Substitutions in a minibinder against an archaeal ferredoxin:thioredoxin reductase

This site on ferredoxin:thioredoxin reductase from a Euryarchaeota archaeon presents a mixed chemical problem. Nonpolar side chains on a helix and neighbouring loops lie among charged residues and exposed backbone, so a binder must cover hydrophobic surface while leaving polar groups with partners.

Target sequence: MTAAISDEEIEKHTNTLRNFAKSTGYTLNPDDAFLRIIVIGLLENKKRFGYASCPCRIADGQLEKDKDIICPCVYRDPDLVEYGRCLCGLYVNEDYISGKKGREPIPDRRKTHKMSR

Starting binder, 76 residues: QRLREDIREFFKNLSEEDRAKLLEAAENEDYDALQILMLYAHAKNGGGGITNKFAKILQAVQYPEYLEDFKEILKQ

In silico complex, binder last:
């Protein structure tokens, strides 16, 4: 019965993210099809864990351990500056859009999650 | 090991077209394209969401030390 997230839920959350990005001075990935995939991942994590952890990171499933990766994660700004995108690609900057940055691998800044601490 | 077998299984279920796109991205060392293409392929194969199992594979594509392994598996 509740196997899939509805288009209505996806659209609503996408608009929420767009409004948040606009109000805080951030830019979302302009690829709408990619954006939809990330939004689905955020909504699935919210259903699983009770909070929208980054879908491209491994969550512990415990709020106290995952606070650093709840979207927008604490790594968003340094990754935007250095690489032009956040790890999952939801947020991008002008360097990414112009093709100047974004192709490099983004190193995992999150050491403690690997040790489950 | 488990991760490598999970990666091989994921790639074996992809179309030749999708594997060719992933191989091209890997040969170009385009990690953005690798991630985008992996996510598209996952959604296309009926993935409803991104599980921790798939997230492990997604994180692995960001490690340059695994790049040659990806190319090798994709060529099979």
């Amino acid at each position: 019965m509740t196997a899939a997230i509805s288009d209505e839920e996806i659209e609503k959350h996408t608009n929420t993210l767009r409004n948040f990005a606009k109000s805080t001075g951030y830019t979302l990935n302009p690829d709408d099809a990619f954006l939809r995939i990330i939004v689905i991942g955020l909504l699935e994590n919210k259903k699983r864990f009770g909070y929208a952890s980054c879908p491209c990171r491994i969550a512990d499933g415990q709020l106290e351990k995952d606070k650093d990766i709840i979207c927008p994660c604490v790594y968003r700004d340094p990754d935007l500056v250095e690489y032009g995108r956040c790890l999952c690609g939801l947020y991008v900057n002008e360097d990414y859009i112009s093709g100047k940055k974004g192709r490099e691998p983004i190193p995992d800044r999150r050491k403690t999650h690997k040790m489950s601490r | 090991q488990r991760l490598r077998e999970d990666i091989r299984e994921f790639f074996k279920n992809l179309s030749e077209e999708d594997r060719a796109k992933l191989l091209e991205a890997a040969e170009n060392e385009d990690y953005d394209a690798l991630q985008i293409l992996m996510l598209y392929a996952h959604a296309k194969n009926g993935g409803g969401g991104i599980t921790n199992k798939f997230a492990k594979i997604l994180q692995a594509v960001q490690y340059p030390e695994y790049l040659e392994d990806f190319k090798e598996i994709l060529k099979q």

All structures are computed, and whether a substitution strengthens, weakens or preserves binding is likewise judged by calculation, without measurement. Each step alters the reference, the best design up to that point, and is compared with it.

Step 1. K56R is predicted to leave affinity about unchanged. In binder helix 4, arginine rests against target I58 as lysine does, probably because both offer a long aliphatic stem. Binder A55 gains target C56, while binder Q59 leaves I58. The reference keeps lysine.

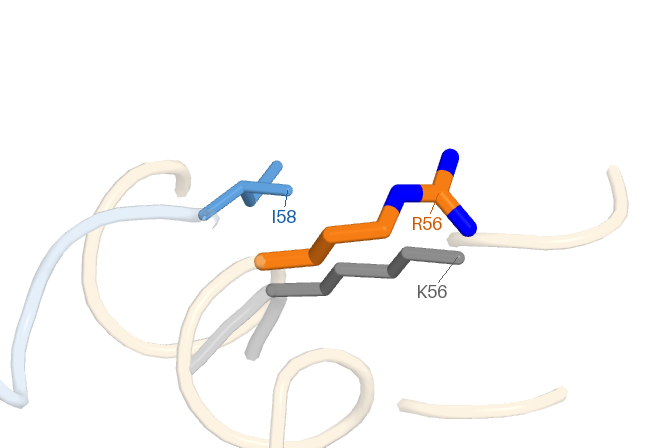
K56R beside target I58, with the old side chain in gray, the new one in orange and target residues in blue. Only one of the repeated predictions is pictured each time, with dashes for its possible hydrogen bonds; a bond that most other predictions lack is treated as absent in the text.

Step 2. The Q35H variant, modelled with the target, appears to be a stronger binder. Glutamine at this helix 3 position hydrogen-bonds to the backbone of target L87 and C88. Histidine preserves that bonding and adds packing against target F34, C56 and C88. A ring that is both flat and polar seems to suit this spot, outweighing contacts lost by binder Q59 and Q62. The variant becomes the reference.

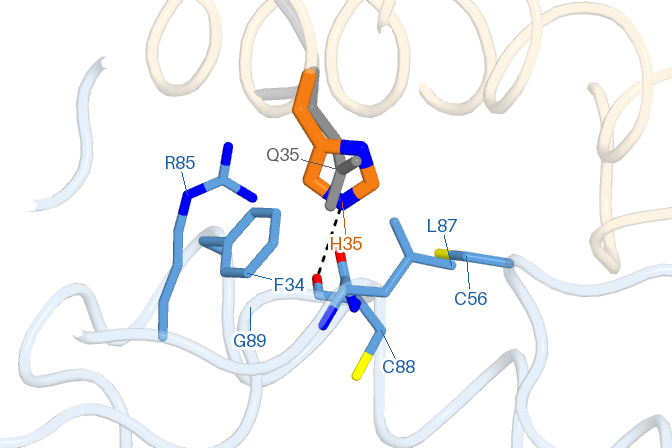
Q35H among target F34, C56, L87 and C88.

Step 3. I36A makes no appreciable difference to predicted complex formation. Alanine in helix 3 still touches target F34, and binder L39 gains contact with target C56. The extra bulk of isoleucine appears dispensable, but the reference is unchanged.

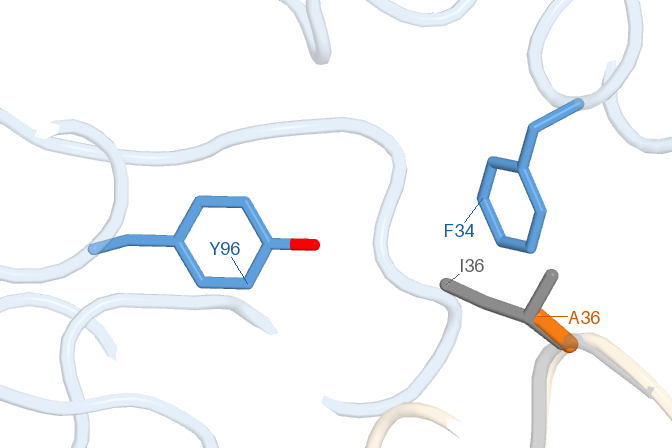
I36A with target F34 and Y96.

Step 4. Y31L brings a large predicted loss of affinity. At the start of helix 3, tyrosine lies against target E104 and P105, and its backbone hydrogen-bonds to that of target R103. The leucine variant cannot be placed on the target with confidence, so its contacts are unknown. The aromatic ring may be what seats the binder on this loop. Tyrosine stays.

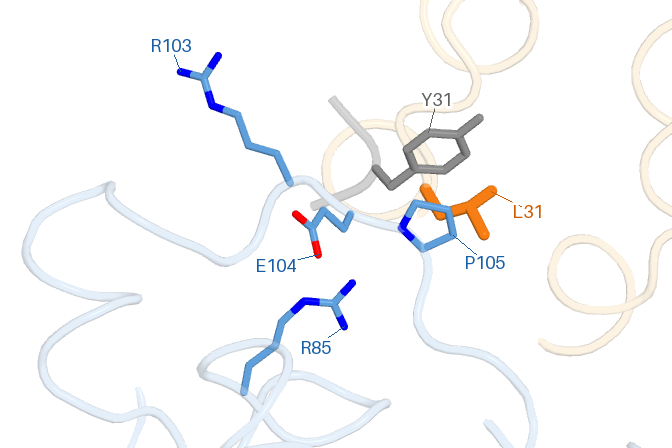
Y31L near target R103, E104 and P105.

Step 5. The Y40K variant is modelled as a much stronger binder. Tyrosine in helix 3 hydrogen-bonds to target D31 and covers target A33, F34 and I37. Lysine forms a salt bridge with D31, while its stem still lies along F34 and I37. Charge pairing at the edge of a hydrophobic patch plausibly accounts for the gain, although contacts also shift at binder I50, Q62 and P64. This variant is the new reference.

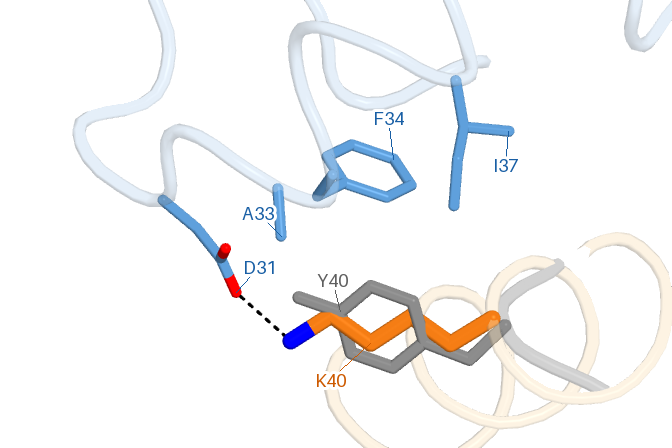
Y40K with target D31, A33, F34 and I37.

Step 6. Q62N has essentially no effect on computed binding. The shorter amide in helix 4 still meets target P105 but gives up the hydrogen bond to the backbone of target I106, which suggests that this bond contributes little. Glutamine is retained.

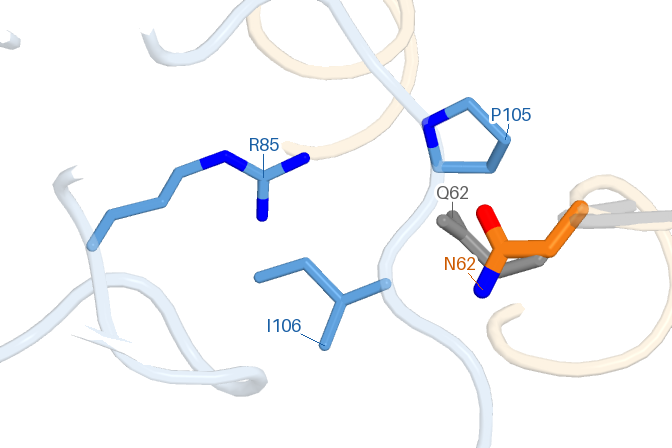
Q62N beside target P105 and I106.

Step 7. N52Q is expected to be neutral for affinity. Both amides hydrogen-bond from helix 4 to the backbone of target A59. The longer glutamine trades packing on target I58 for target F49 and A59, apparently an even exchange, and binder Q59 loses its bond to the backbone of target C56. The reference stands.

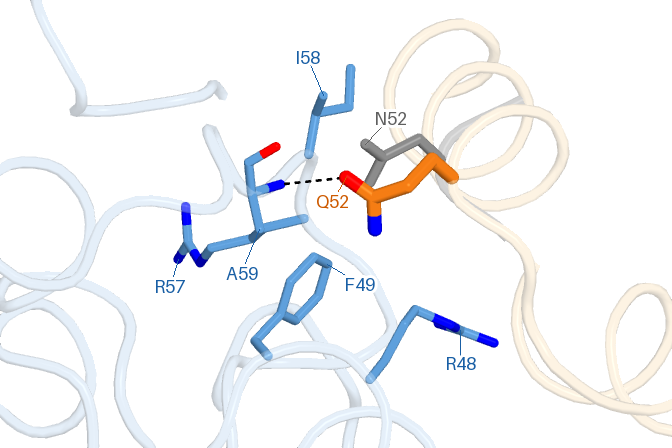
N52Q with target F49, I58 and A59.

Step 8. In the modelled complex, I50F gives a weaker binder. Isoleucine in this binder loop contacts target P55. Phenylalanine keeps that contact, reaches target I37 and G41, and makes a backbone hydrogen bond to target R48. These additions do not explain the loss, though the larger ring may be awkward to accommodate. The substitution is dropped.

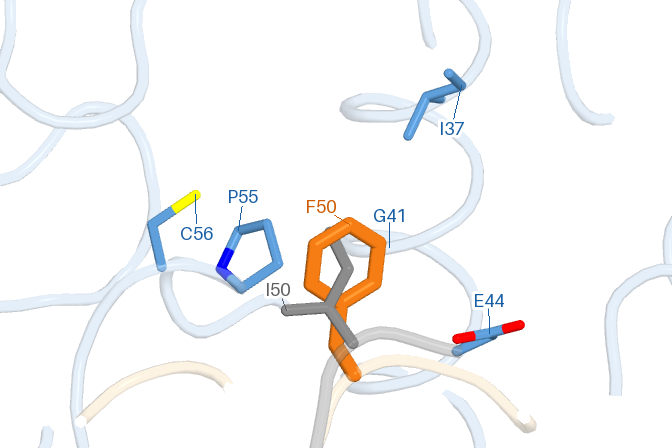
I50F near target I37, G41 and P55.

Step 9. The computed consequence of I36L is a loss of binding. Leucine touches target F34 just as isoleucine does, so the contacts offer no explanation. Since alanine is tolerated here, a poor fit of leucine's differently branched shape is more plausible than a need for bulk. Isoleucine remains.

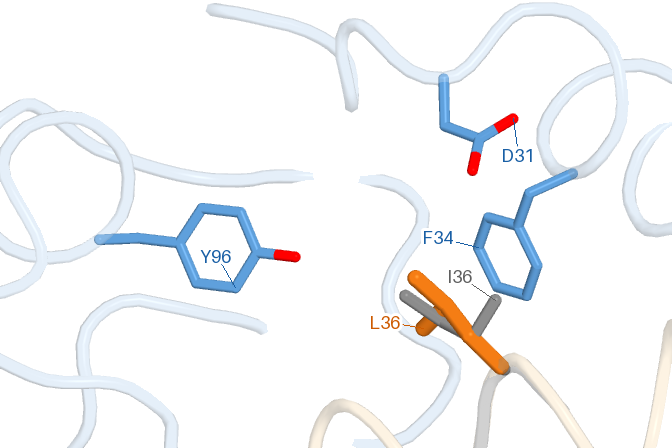
I36L with target D31, F34 and Y96.

Step 10. R2S yields a predicted gain in affinity. Neither residue at this position near the binder's N terminus makes a stable contact with the target, and the only interface change is the loss of a hydrogen bond from binder Q59 to the backbone of target C56. The contacts leave the gain unexplained. The variant becomes the reference.

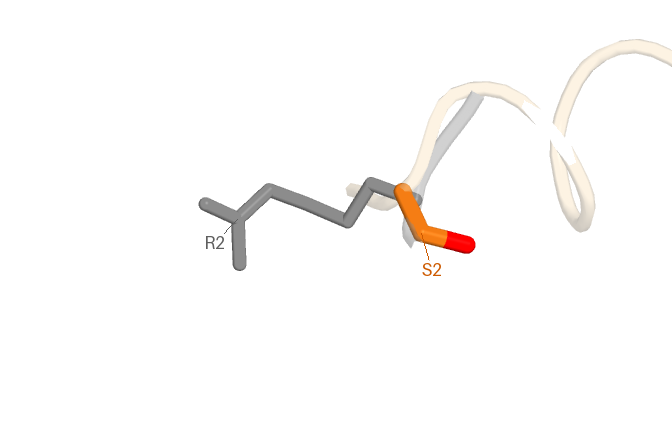
R2S, with no target residue close enough to draw.

Step 11. The H35F variant is predicted to bind far more weakly. Phenylalanine packs against target F34, C56 and C88 as histidine does, but cannot hydrogen-bond to the backbone of target L87 and C88. Binder K40 also loses its packing against target F34 and I37. Glutamine and histidine both satisfy that backbone, so covering it with a nonpolar ring is the likely cost. Histidine is kept.

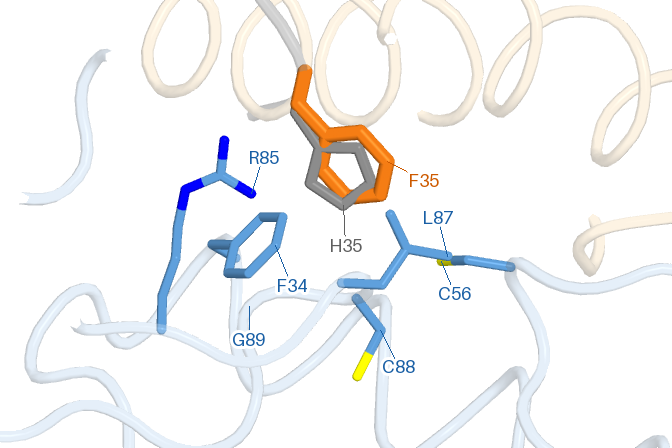
H35F among target F34, C56, L87 and C88.

Step 12. Y63A reduces computed binding. This loop tyrosine only grazes target D108, and alanine makes no lasting contact. Nearby, binder Q59 leaves target L87, Q62 shifts from target P105 to R85, and P64 takes up P105. The tyrosine may help position this part of the binder, and the reference retains it.

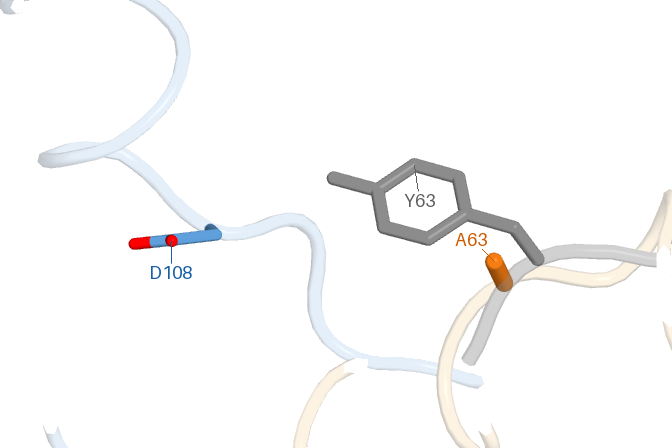
Y63A near target D108.

Step 13. K21E has no evident effect on predicted affinity. Neither side chain engages the target from helix 2, consistent with a charge reversal being tolerated away from the interface. It is not carried forward.

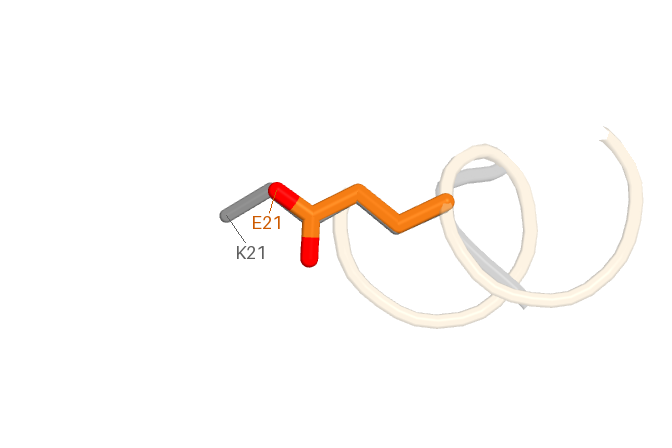
K21E, with no target residue within drawing range.

Step 14. The A43S variant binds about as well as the reference in the model. Serine in helix 3 preserves the contact with target I37, and binder Q59 regains its hydrogen bond to the backbone of target C56. The added hydroxyl is tolerated but finds no target partner. Alanine stays.

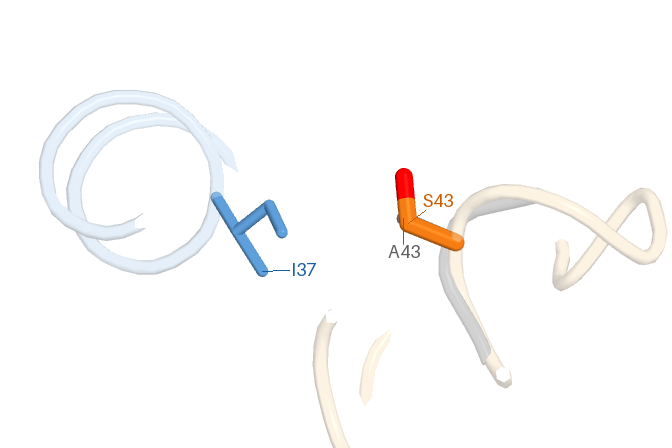
A43S beside target I37.

Step 15. N52Q, now made on the reference carrying R2S, again makes no difference to predicted binding. Glutamine holds the hydrogen bond to the backbone of target A59 and this time packs against target I58 as well as F49 and A59, while binder A55 loses target R57. Either amide appears adequate, and asparagine remains.

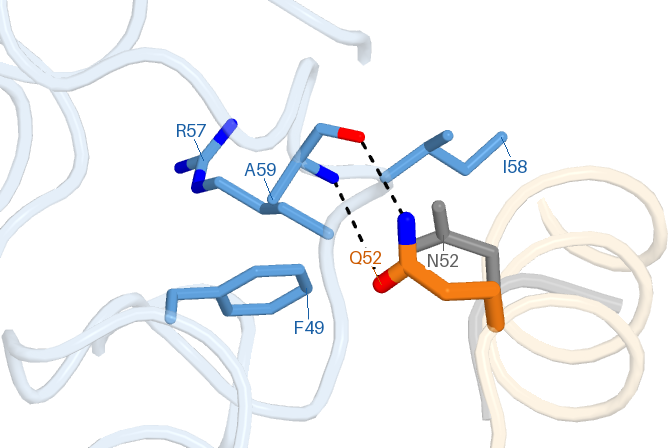
N52Q with target F49, R57, I58 and A59.

Step 16. L39V is computed to preserve affinity. Valine in helix 3 still meets target F34 and I37, so a smaller aliphatic group seems sufficient. Binder H35 loses its hydrogen bond to the backbone of target L87, while binder Q59 gains one to that of target C56. Leucine is retained.

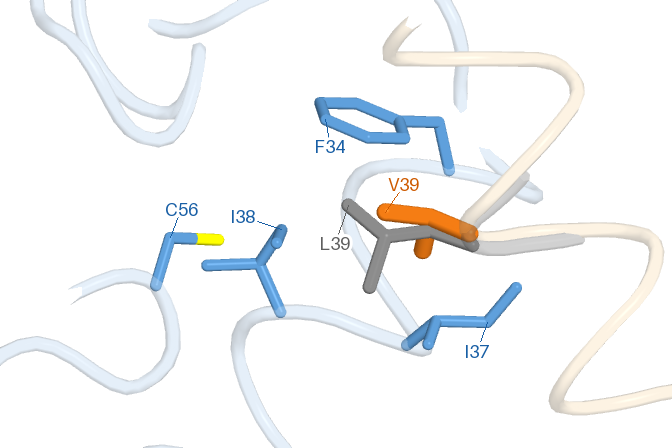
L39V facing target F34, I37, I38 and C56.

Step 17. The modelled R4M variant appears no different as a binder. Arginine in helix 1 has no persistent target contact, whereas methionine touches the target's terminal R117, and binder L3 and K56 also reach that tail. Binder Q59 and Q62 meanwhile lose target L87 and P105, respectively, which may offset any benefit. The reference is unchanged.

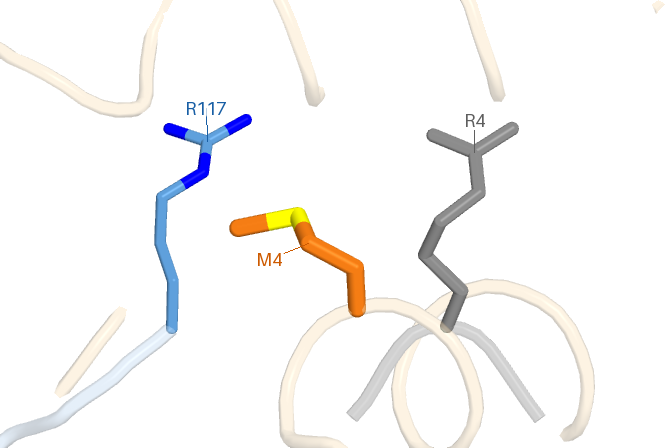
R4M beside target R117.

Step 18. L74I results in a predicted loss of binding. Neither residue contacts the target from helix 5, yet binder A55, Q59 and Q62 lose their packing against target C56, L87 and P105, respectively, while binder P64 gains P105. A β-branched side chain may disturb the binder's own helix packing and thereby shift helix 4. Leucine is kept.

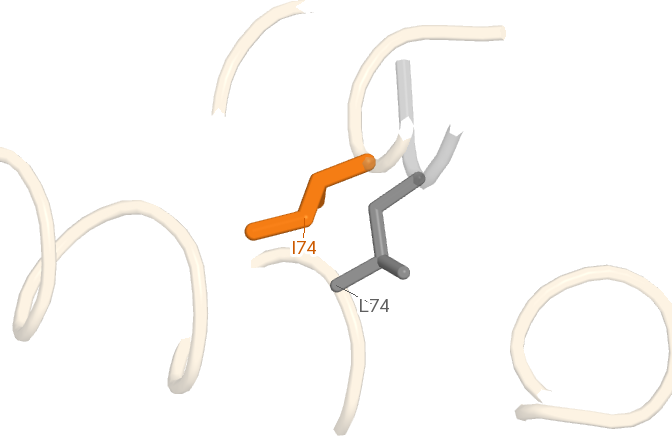
L74I, with no target residue near enough to be shown.

The best design overall carries R2S/Q35H/Y40K. It is predicted to bind far better than the starting design, and its interface is modelled with confidence.

Final sequence: QSLREDIREFFKNLSEEDRAKLLEAAENEDYDALHILMLKAHAKNGGGGITNKFAKILQAVQYPEYLEDFKEILKQ

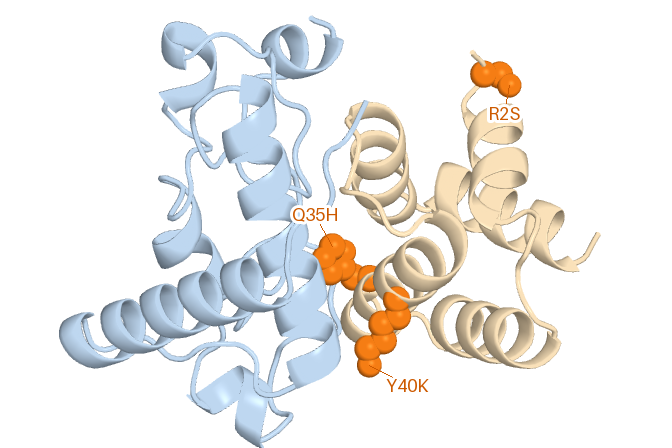
The final complex, with the target in pale blue, the binder in pale orange and side chains that differ from the start as orange spheres.

The predictions favor an interface carried by binder helix 3. Position 31 suits tyrosine against the target's R103 to P105 loop. Position 35 calls for a side chain that hydrogen-bonds to the backbone at target L87 and C88, preferably histidine, which also packs. Position 40 suits lysine, pairing with target D31 across F34 and I37. Binder D32 bridges to target R85 and bonds to Y96, although it is never varied.

Around these positions, small or medium side chains suffice at binder 36, 39 and 43 on the target's F34/I37 patch, and helix 4 accepts conservative changes at 52, 56 and 62. Serine is favored over arginine at position 2, for no evident reason. The models disfavor leucine at 31 and phenylalanine at 35 most strongly, followed by leucine at 36, phenylalanine at 50, alanine at 63 and isoleucine at 74. Added contacts alone do not ensure a predicted gain, and residues with little or no target contact are not always free to change.